# Reading a Nanobody Interface on a DUF4926 Domain

The target was a DUF4926 domain-containing protein from Ferruginibacter. The binder covered a mixed surface on it. Strand residues Leu11, Ala19, Phe38, Ile49 and Val51 offered greasy patches, while Asp42, Arg43, Lys45, Asp47, Lys48 and Arg55 brought charge of both signs. The loop residues Asn13, Thr14 and Glu15 lay at one part of the site, and Tyr40 and Pro41 at another.

Target sequence: MKYSTGQIVTLLNTEYKPAGRAVICRYEKNSHKYEVDFIYPDREKADKITVPEERLILVSDYVHS

The binder was a nanobody, numbered sequentially along the chain shown.

Starting nanobody: QVQLVESGGGLVQAGGSLRLSCAASGRTSRIYVMGWFRQAPGKERESVAAINFILDSTHYADSVKGRFTISRDNSKNTVYLQMNSLKPEDTAVYYCAASNRVNDYAEEAFPYWGQGTQVTVSS

Folding the sequences together gives this model.
Amino acid sequence: MKYSTGQIVTLLNTEYKPAGRAVICRYEKNSHKYEVDFIYPDREKADKITVPEERLILVSDYVHS
Amino acid sequence: QVQLVESGGGLVQAGGSLRLSCAASGRTSRIYVMGWFRQAPGKERESVAAINFILDSTHYADSVKGRFTISRDNSKNTVYLQMNSLKPEDTAVYYCAASNRVNDYAEEAFPYWGQGTQVTVSS
């Protein structure tokens, strides 16, 4: 597993451009995807979605670029 | 901050087809869902179809499944609604809408709306 539960990551859209911030909930082994909480800057409640690992990057990598 | 412009509405015979287009412009980087709603005279506005750009998924009202297809042109921020086998009960004003929610398709989740385009299906 590349990411751990509670880790903050950047979600990429289908064109692999940043789409927002997410928090790792769990890894779904059968589908090879992560369930994440998608974080909104103007709402306290997150939306839960499931995305492939390649749609995620480390926040630190994005911030340094 | 997002502008939506619909086109493609008109008058068509029952059994016919129309293709609606919706072009999004402005600050579209946080638009995760686009969809179509419709409102017939004297009725509440209802969801017709939606496309989710994050999950790569499409969603349809039961009344249009198998007849309508939503699709997207990624390079132009344009969404299409192909409407086949049209019926008089499909007559309505069709609205394009856009959402900054990644997994909520209720009308309330859509802050951005087009002006609407009339579709009239004659018997």
């Amino acid at each position: 597993m590349k990411y751990s539960t509670g880790q903050i990551v950047t979600l990429l859209n289908t064109e692999y451009k940043p789409a927002g911030r997410a928090v790792i909930c769990r890894y779904e082994k059968n589908s090879h995807k992560y369930e994440v909480d998608f974080i909104y800057p103007d709402r306290e409640k997150a939306d839960k979605i499931t995305v492939p690992e390649e749609r995620l990057i480390l926040v630190s990598d994005y911030v340094h670029s | 901050q997002v502008q939506l412009v619909e086109s493609g509405g008109g008058l068509v015979q029952a059994g016919g087809s129309l293709r609606l287009s919706c072009a999004a412009s402005g600050r579209t980087s946080r638009i995760y869902v686009m969809g179509w709603f419709r409102q017939a005279p004297g009725k509440e506005r209802e969801s017709v179809a939606a496309i989710n750009f994050i999950l790569d998924s499409t969603h349809y009202a039961d009344s249009v499944k198998g007849r309508f297809t939503i699709s997207r042109d990624n390079s132009k921020n344009t969404v299409y609604l192909q409407m086949n086998s049209l019926k008089p009960e499909d007559t309505a004003v069709y609205y394009c809408a856009a959402s900054n929610r990644v997994n909520d398709y209720a009308e309330e989740a859509f802050p951005y709306w087009g002006q609407g385009t009339q579709v009239t299906v004659s018997s």

All structures and outcomes here were computed: a prediction model's rating of the interface, not a laboratory assay, stands behind every verdict.

In the starting model, all three binding loops took part. In CDR1, Arg30 lay against target Pro41, and Tyr32 packed on Phe38 while its side chain hydrogen-bonded to the backbone of Ala19. In CDR2, the backbone of Ile54 hydrogen-bonded to Arg55, Leu55 packed on Ile49, and Asp56 sat against Thr14. In CDR3, Asn100 hydrogen-bonded to Arg43, Arg101 formed a salt bridge with Asp47, Val102 nestled among Phe38, Asp47 and Ile49, and Asn103 reached the backbone of Lys48. This was the first working design.

## 1. Y32F/V102G

Y32F in CDR1 and V102G in CDR3 were made together, and the variant was predicted to be strongly damaging. Tyr32 had packed on target Phe38 and hydrogen-bonded to Ala19; Val102 had packed on Phe38, Asp47 and Ile49. The new contacts could not be modelled with confidence. Glycine has no side chain to fill valine's place, which may have contributed, but the pair does not separate the two changes. The working design stayed as it was.

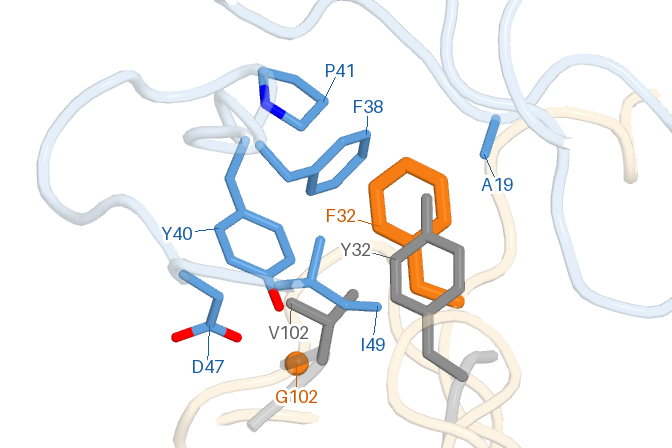
Y32F/V102G, with the old side chains in gray, the new ones in orange and target residues including Ala19, Phe38 and Ile49 in blue. In every panel, a dashed line is a polar contact in that particular model; the discussion ignores those that don't recur across predictions.

## 2. N100Y/R101I

Two neighbouring CDR3 changes, N100Y and R101I, gave a variant whose predicted effect was negative. Before them, Asn100 hydrogen-bonded to target Arg43, and Arg101 paired with Asp47 despite sitting near the like-charged Arg43. Isoleucine cannot form a salt bridge, so losing that pairing is one plausible cause. The model did not place the new side chains reliably, and the starting sequence was kept.

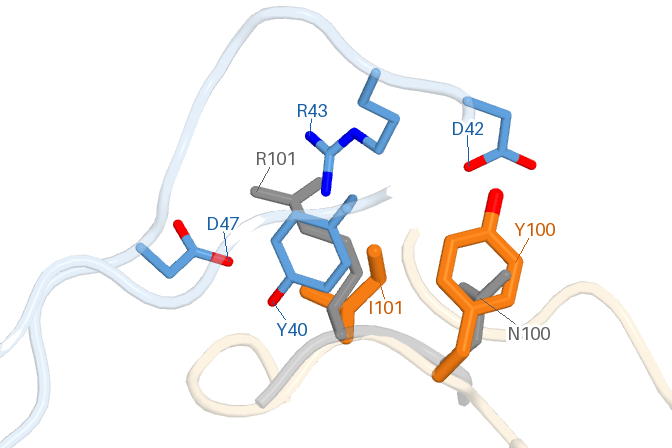
N100Y/R101I near target residues Tyr40, Asp42, Arg43 and Asp47.

## 3. R30M/R101N

This variant joined R30M in CDR1 to R101N in CDR3; predicted binding was reduced. Arg30 had rested on target Pro41, and Arg101 had bridged to Asp47. Both changes removed a positive charge, and asparagine, though polar, cannot replace a salt bridge. That may explain part of the loss, but no dependable new contacts were available to test the idea. The working design was again unchanged.

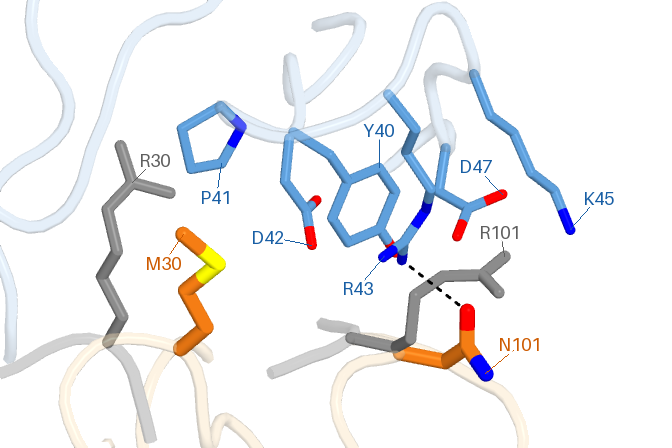
R30M/R101N beside target residues Pro41, Asp42, Arg43 and Asp47.

## 4. Y32T/L55F

With Y32T in CDR1 and L55F in CDR2, predicted binding was greatly reduced. Tyr32 had supplied an aromatic surface against target Phe38, and Leu55 had packed on Ile49. Threonine is smaller and not aromatic, so it probably covered Phe38 less well; phenylalanine is bulkier than leucine. Neither change was tested alone, and the modelled pose was too uncertain to apportion blame. Neither was carried forward.

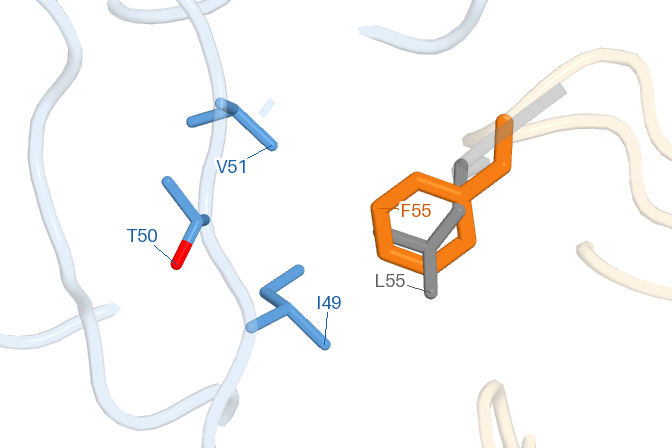
L55F near target residues Ile49, Thr50 and Val51.

## 5. I54Y

The single CDR2 change I54Y was predicted to be highly damaging. Ile54 had hydrogen-bonded to target Arg55 through its backbone, a contact that does not depend directly on side-chain identity. Tyrosine is larger and carries a polar hydroxyl, so it may have fitted poorly beside this partly greasy surface. Without a trustworthy placement for Tyr54, that remains an inference. Ile54 was retained.

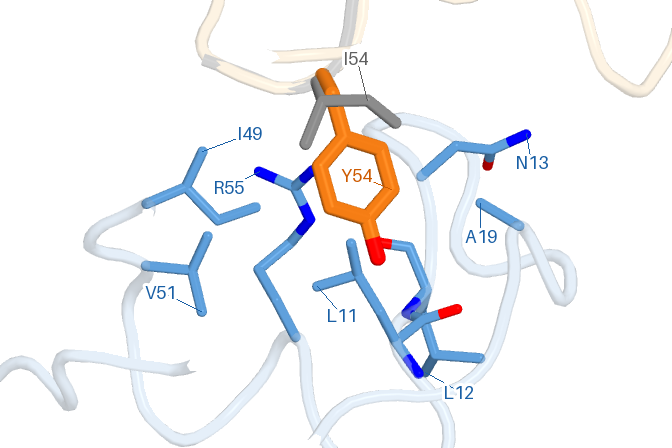
I54Y laid onto the earlier design's pose, near target residues Leu11, Asn13, Ile49 and Arg55.

## 6. I54E/D56H

I54E and D56H, both in CDR2, together had a strongly negative predicted effect. Ile54 had held target Arg55 through its backbone, while Asp56 had packed on Thr14. Glutamate placed a charge where isoleucine had been greasy, a likely penalty near Leu11. Histidine also removed the acidic group at position 56, so the loss cannot be assigned to one change. The new contacts were unresolved, and the working design stood.

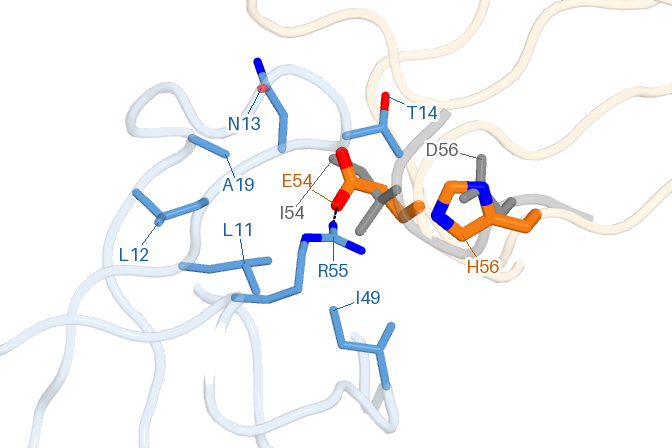
I54E/D56H around target residues Leu11, Thr14, Ile49 and Arg55.

## 7. D56Q/V102F

D56Q in CDR2 was combined with V102F in CDR3, and the variant was predicted to be severely damaging. Asp56 had touched target Thr14; Val102 had packed on Phe38, Asp47 and Ile49, with its backbone hydrogen-bonded to Tyr40. Phenylalanine is much larger than valine and may have been too big for that space. The prediction gave no clear view of the new interface, and glutamine's share is unknown. Both original residues stayed.

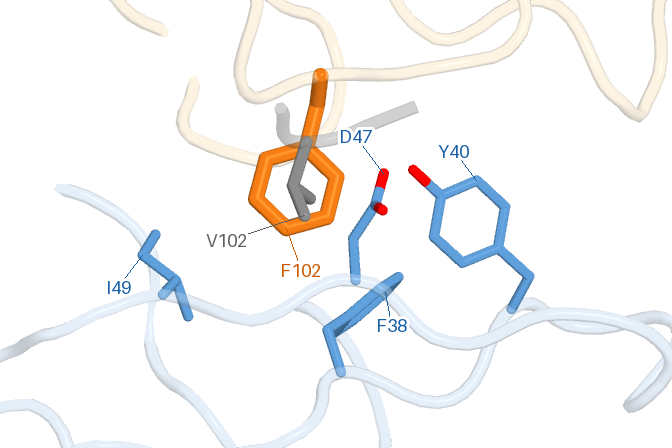
V102F near target residues Phe38, Tyr40, Asp47 and Ile49.

## 8. F53E

F53E, a single change in CDR2, was predicted to be advantageous. Phe53 had made only marginal contact with target Thr14 and Arg55. With Glu53, the two backbones at position 53 and Thr14 were hydrogen-bonded. The likely benefit was replacing a large greasy ring that had found little to pack against with a polar side chain. F53E was carried forward, so the working design now had Glu53.

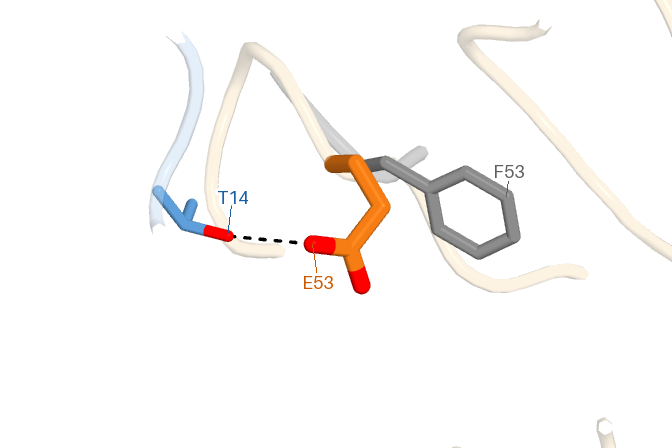
F53E beside target residue Thr14.

## 9. N100M

Made on the Glu53 design, the CDR3 change N100M reduced predicted binding. In this model, Asn100 only grazed target Tyr40; Met100 grazed both Tyr40 and Arg43. The contacts were therefore slight before and after, and they do not explain the drop. Asn100 remained in the working design.

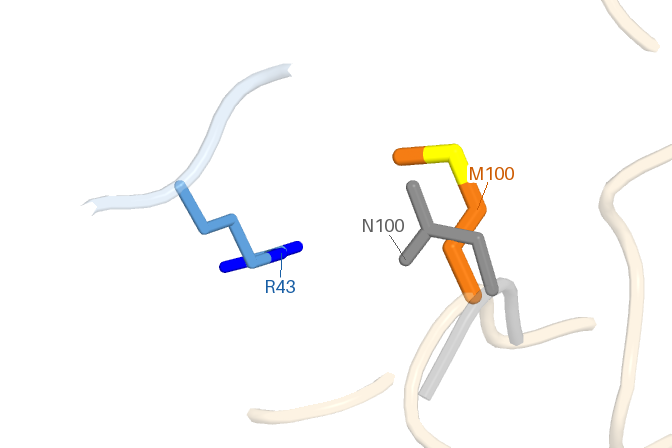
N100M near target residue Arg43.

## 10. D56E/V102L

D56E in CDR2 and V102L in CDR3 formed a variant predicted to be strongly damaging. Asp56 packed on target Thr14, and Val102 sat against Phe38, Asp47 and Ile49. Both replacements kept the general chemistry, acidic for acidic and greasy for greasy, but each was larger. Size may therefore have been the problem, though the pose was too uncertain to show where. The working design kept Asp56 and Val102.

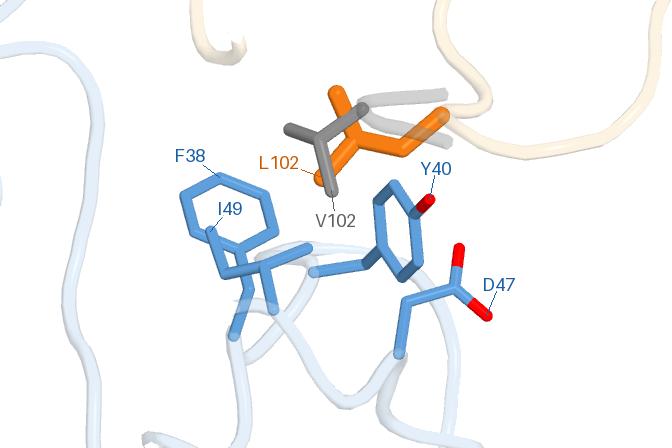
V102L near target residues Phe38, Tyr40, Asp47 and Ile49.

## 11. R30K/I54F

R30K in CDR1 and I54F in CDR2 were paired, and the predicted effect was negative. Lys30 lost the steady contact Arg30 had made with target Pro41. Phe54 kept the packing on Leu11 and Asn13 and the backbone hydrogen bond to Arg55, then added Ala19 and Ile49. Elsewhere, Tyr32 lost its contacts with Ala19 and Phe38, while Val102 and Asn103 gained backbone hydrogen bonds to Asp47. The larger Phe54 may have cost more at Tyr32 than it gained locally. Neither change was adopted.

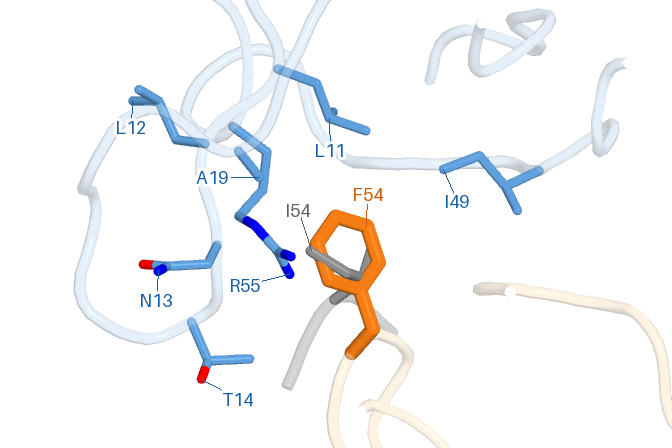
I54F among target residues Leu11, Asn13, Ala19, Ile49 and Arg55.

## 12. N100M/R101D

N100M returned, now beside R101D in CDR3, and predicted binding was improved. Arg101 had bridged to target Asp47 but lay close to the like-charged Arg43. Asp101 instead formed salt bridges with Arg43 and Lys45, and Met100 made a backbone hydrogen bond to Arg43. Val102 and Asn103 gave up packing on Ile49, while Tyr32 and Val102 gained contact with Tyr40. Opposite charges meeting at position 101 offer a reasonable explanation. N100M alone had been unfavourable, but R101D was not tested alone, so the pair shares the result. Both changes entered the working design.

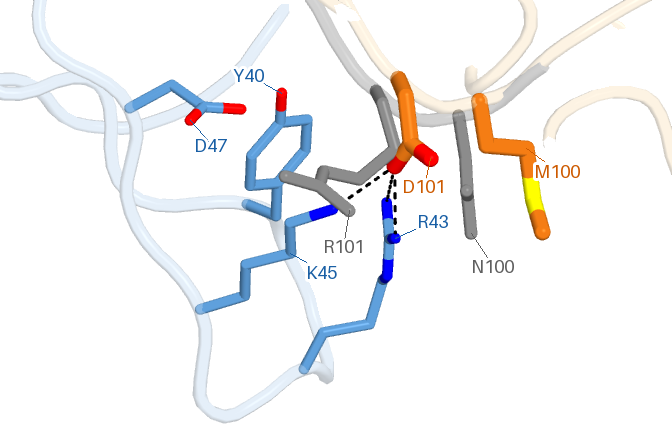
N100M/R101D near target residues Tyr40, Arg43, Lys45 and Asp47.

## 13. N103G

The CDR3 change N103G was predicted to be damaging. The side chain of Asn103 had hydrogen-bonded to the backbone of target Lys48; Gly103 had only a faint contact with Tyr40. Glycine lacks a side chain to make that bond, which probably contributed to the loss. Asn103 was kept.

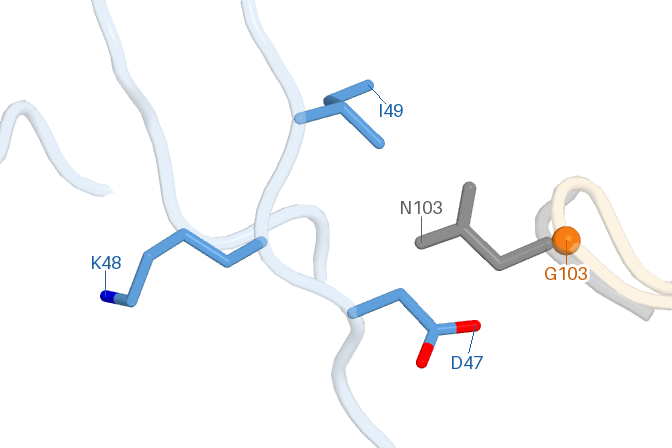
N103G near target residues Asp47, Lys48 and Ile49.

## 14. L55S/D101G

L55S in CDR2 and D101G in CDR3 together brought a large predicted loss. Ser55 still packed on target Ile49 and added Val51, but Gly101 lost both salt bridges, to Arg43 and Lys45. Asp56 gained a salt bridge with Arg55 and Ile54 gained packing on Ile49, while the contacts of Glu53 and Asp56 with Thr14 disappeared. Losing the negative charge at position 101 is a likely contributor, though the pair leaves the share of L55S open. The working design was not altered.

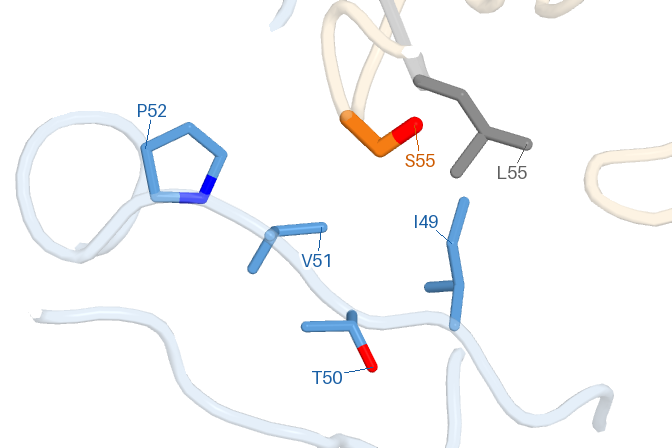
L55S near target residues Ile49, Thr50, Val51 and Pro52.

## 15. D101E

D101E, a lone CDR3 change, was predicted to be tolerated, with binding essentially unchanged. Glu101 preserved the salt bridges to target Arg43 and Lys45, although it also came near the like-charged Asp47. Keeping the negative charge probably accounts for the similar result. With no gain, Asp101 remained.

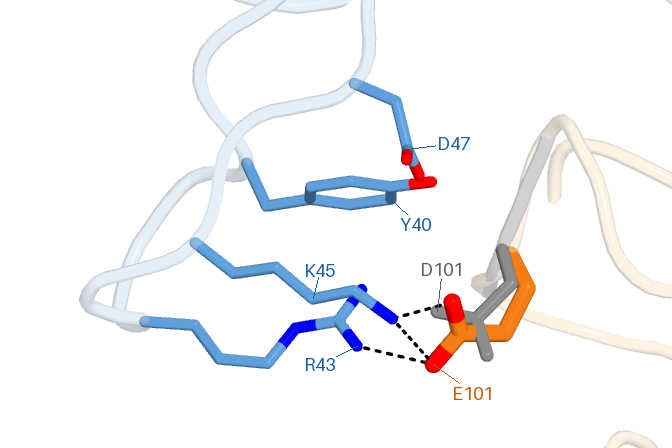
D101E near target residues Tyr40, Arg43, Lys45 and Asp47.

## 16. E53M

E53M returned a greasy side chain to CDR2 and was predicted to be highly damaging. Glu53 had shared a backbone-to-backbone hydrogen bond with target Thr14. No convincing placement emerged for Met53, so the fate of that bond is unclear. As with the original Phe53, a hydrophobic side chain appeared poorly suited here. Glu53 stayed in place.

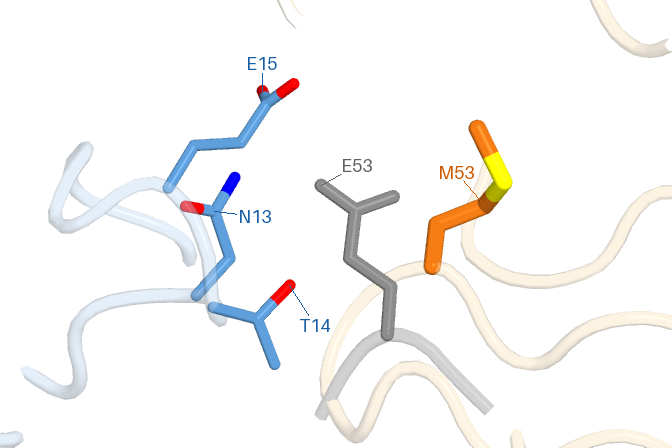
E53M near target residues Asn13, Thr14 and Glu15.

## 17. D56E

Tested alone in CDR2, D56E reduced predicted binding. Glu56 kept the packing on target Thr14 that Asp56 had made and even added a salt bridge with Arg55. The contacts therefore do not explain the loss; they show that an extra salt bridge need not bring an overall gain. Asp56 was retained.

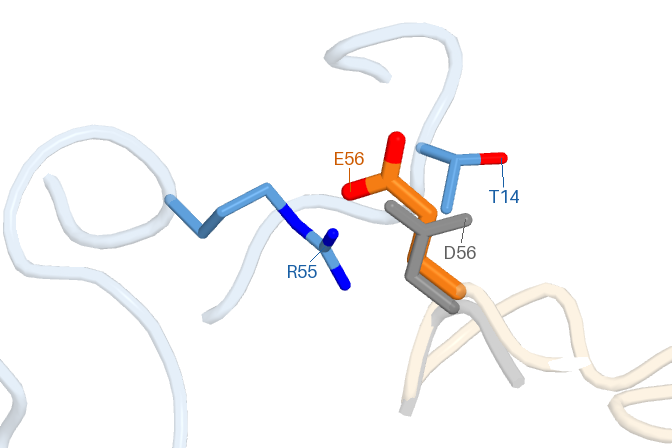
D56E near target residues Thr14 and Arg55.

## 18. E53S

For E53S in CDR2, predicted binding was unchanged. Ser53 kept the backbone-to-backbone hydrogen bond with target Thr14 and added another from its own backbone to that residue. Serine is small and polar, suggesting that position 53 does not need a negative charge. The working design nevertheless kept Glu53.

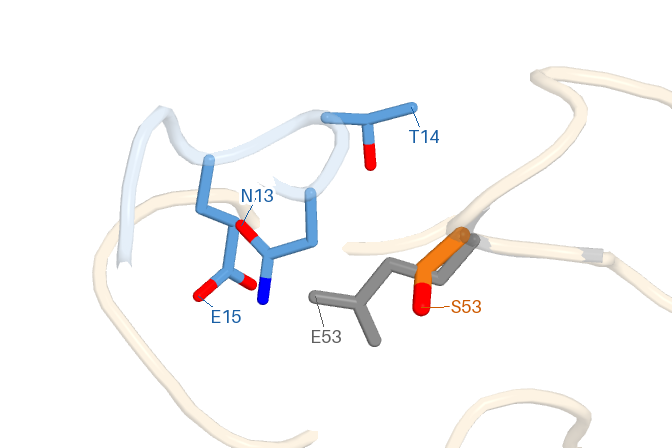
E53S near target residues Asn13, Thr14 and Glu15.

## 19. Y32F/E53N

Y32F in CDR1 and E53N in CDR2 were combined, and the variant was predicted to be advantageous. Phe32 lost the side-chain hydrogen bond to the backbone of target Ala19 but kept its packing on Ala19, Phe38 and Tyr40. Asn53 preserved the backbone pairing with Thr14. Asn103 also lost its hydrogen bond to Lys48, so the listed contacts do not explain the gain, and neither change can claim it alone. Both were carried forward.

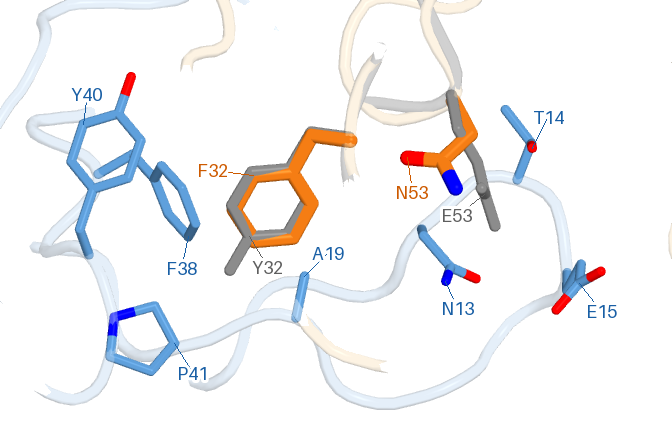
Y32F/E53N near target residues Thr14, Ala19, Phe38 and Tyr40.

## The final design and its lessons

The last working design was the best overall, and its predicted binding was far better than the start's. It carried Y32F, F53N, N100M and R101D.

Final nanobody: QVQLVESGGGLVQAGGSLRLSCAASGRTSRIFVMGWFRQAPGKERESVAAINNILDSTHYADSVKGRFTISRDNSKNTVYLQMNSLKPEDTAVYYCAASMDVNDYAEEAFPYWGQGTQVTVSS

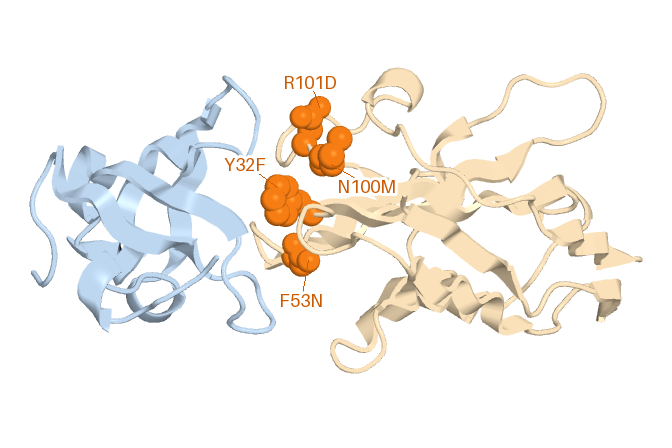
The whole final complex, with the target in pale blue, the binder in pale orange and the side chains that differ from the start as orange spheres.

This target appears to want greasy contacts at the centre of the interface and well-matched charges around them. At position 32, the predictions favor an aromatic residue against Ala19, Phe38 and Tyr40. Phenylalanine worked alongside Asn53, while threonine appeared only in a losing pair.

Position 53 favors a polar side chain near Thr14: glutamate and serine scored alike, asparagine belonged to the best design, and phenylalanine and methionine were poorer. At 54, isoleucine is the safest choice. Tyrosine failed alone, while glutamate and phenylalanine failed in pairs. Keep Leu55 against Ile49 too, with more doubt, because its replacements were never isolated. Asp56 is also worth keeping, since even glutamate was worse.

In CDR3, position 101 favors a negative charge facing Arg43 and Lys45; aspartate and glutamate were equivalent. Met100 is supported only alongside Asp101. Val102 should stay, as glycine, leucine and phenylalanine all appeared in badly losing pairs, though none was tested alone. Asn103 is preferable to glycine, even though its hydrogen bond to Lys48 was absent from the best model.

Arg30 is a cautious keep: it packs on Pro41 and pairs with Asp42 in the final model, and both of its replacements sat in losing pairs. Arg27 with Asp42, and framework Arg72 with Glu15, add further predicted salt bridges that no variant tested.

Above all, the predictions advise against greasy side chains at position 53, added bulk at 54 or 56, and loss of the negative charge at 101.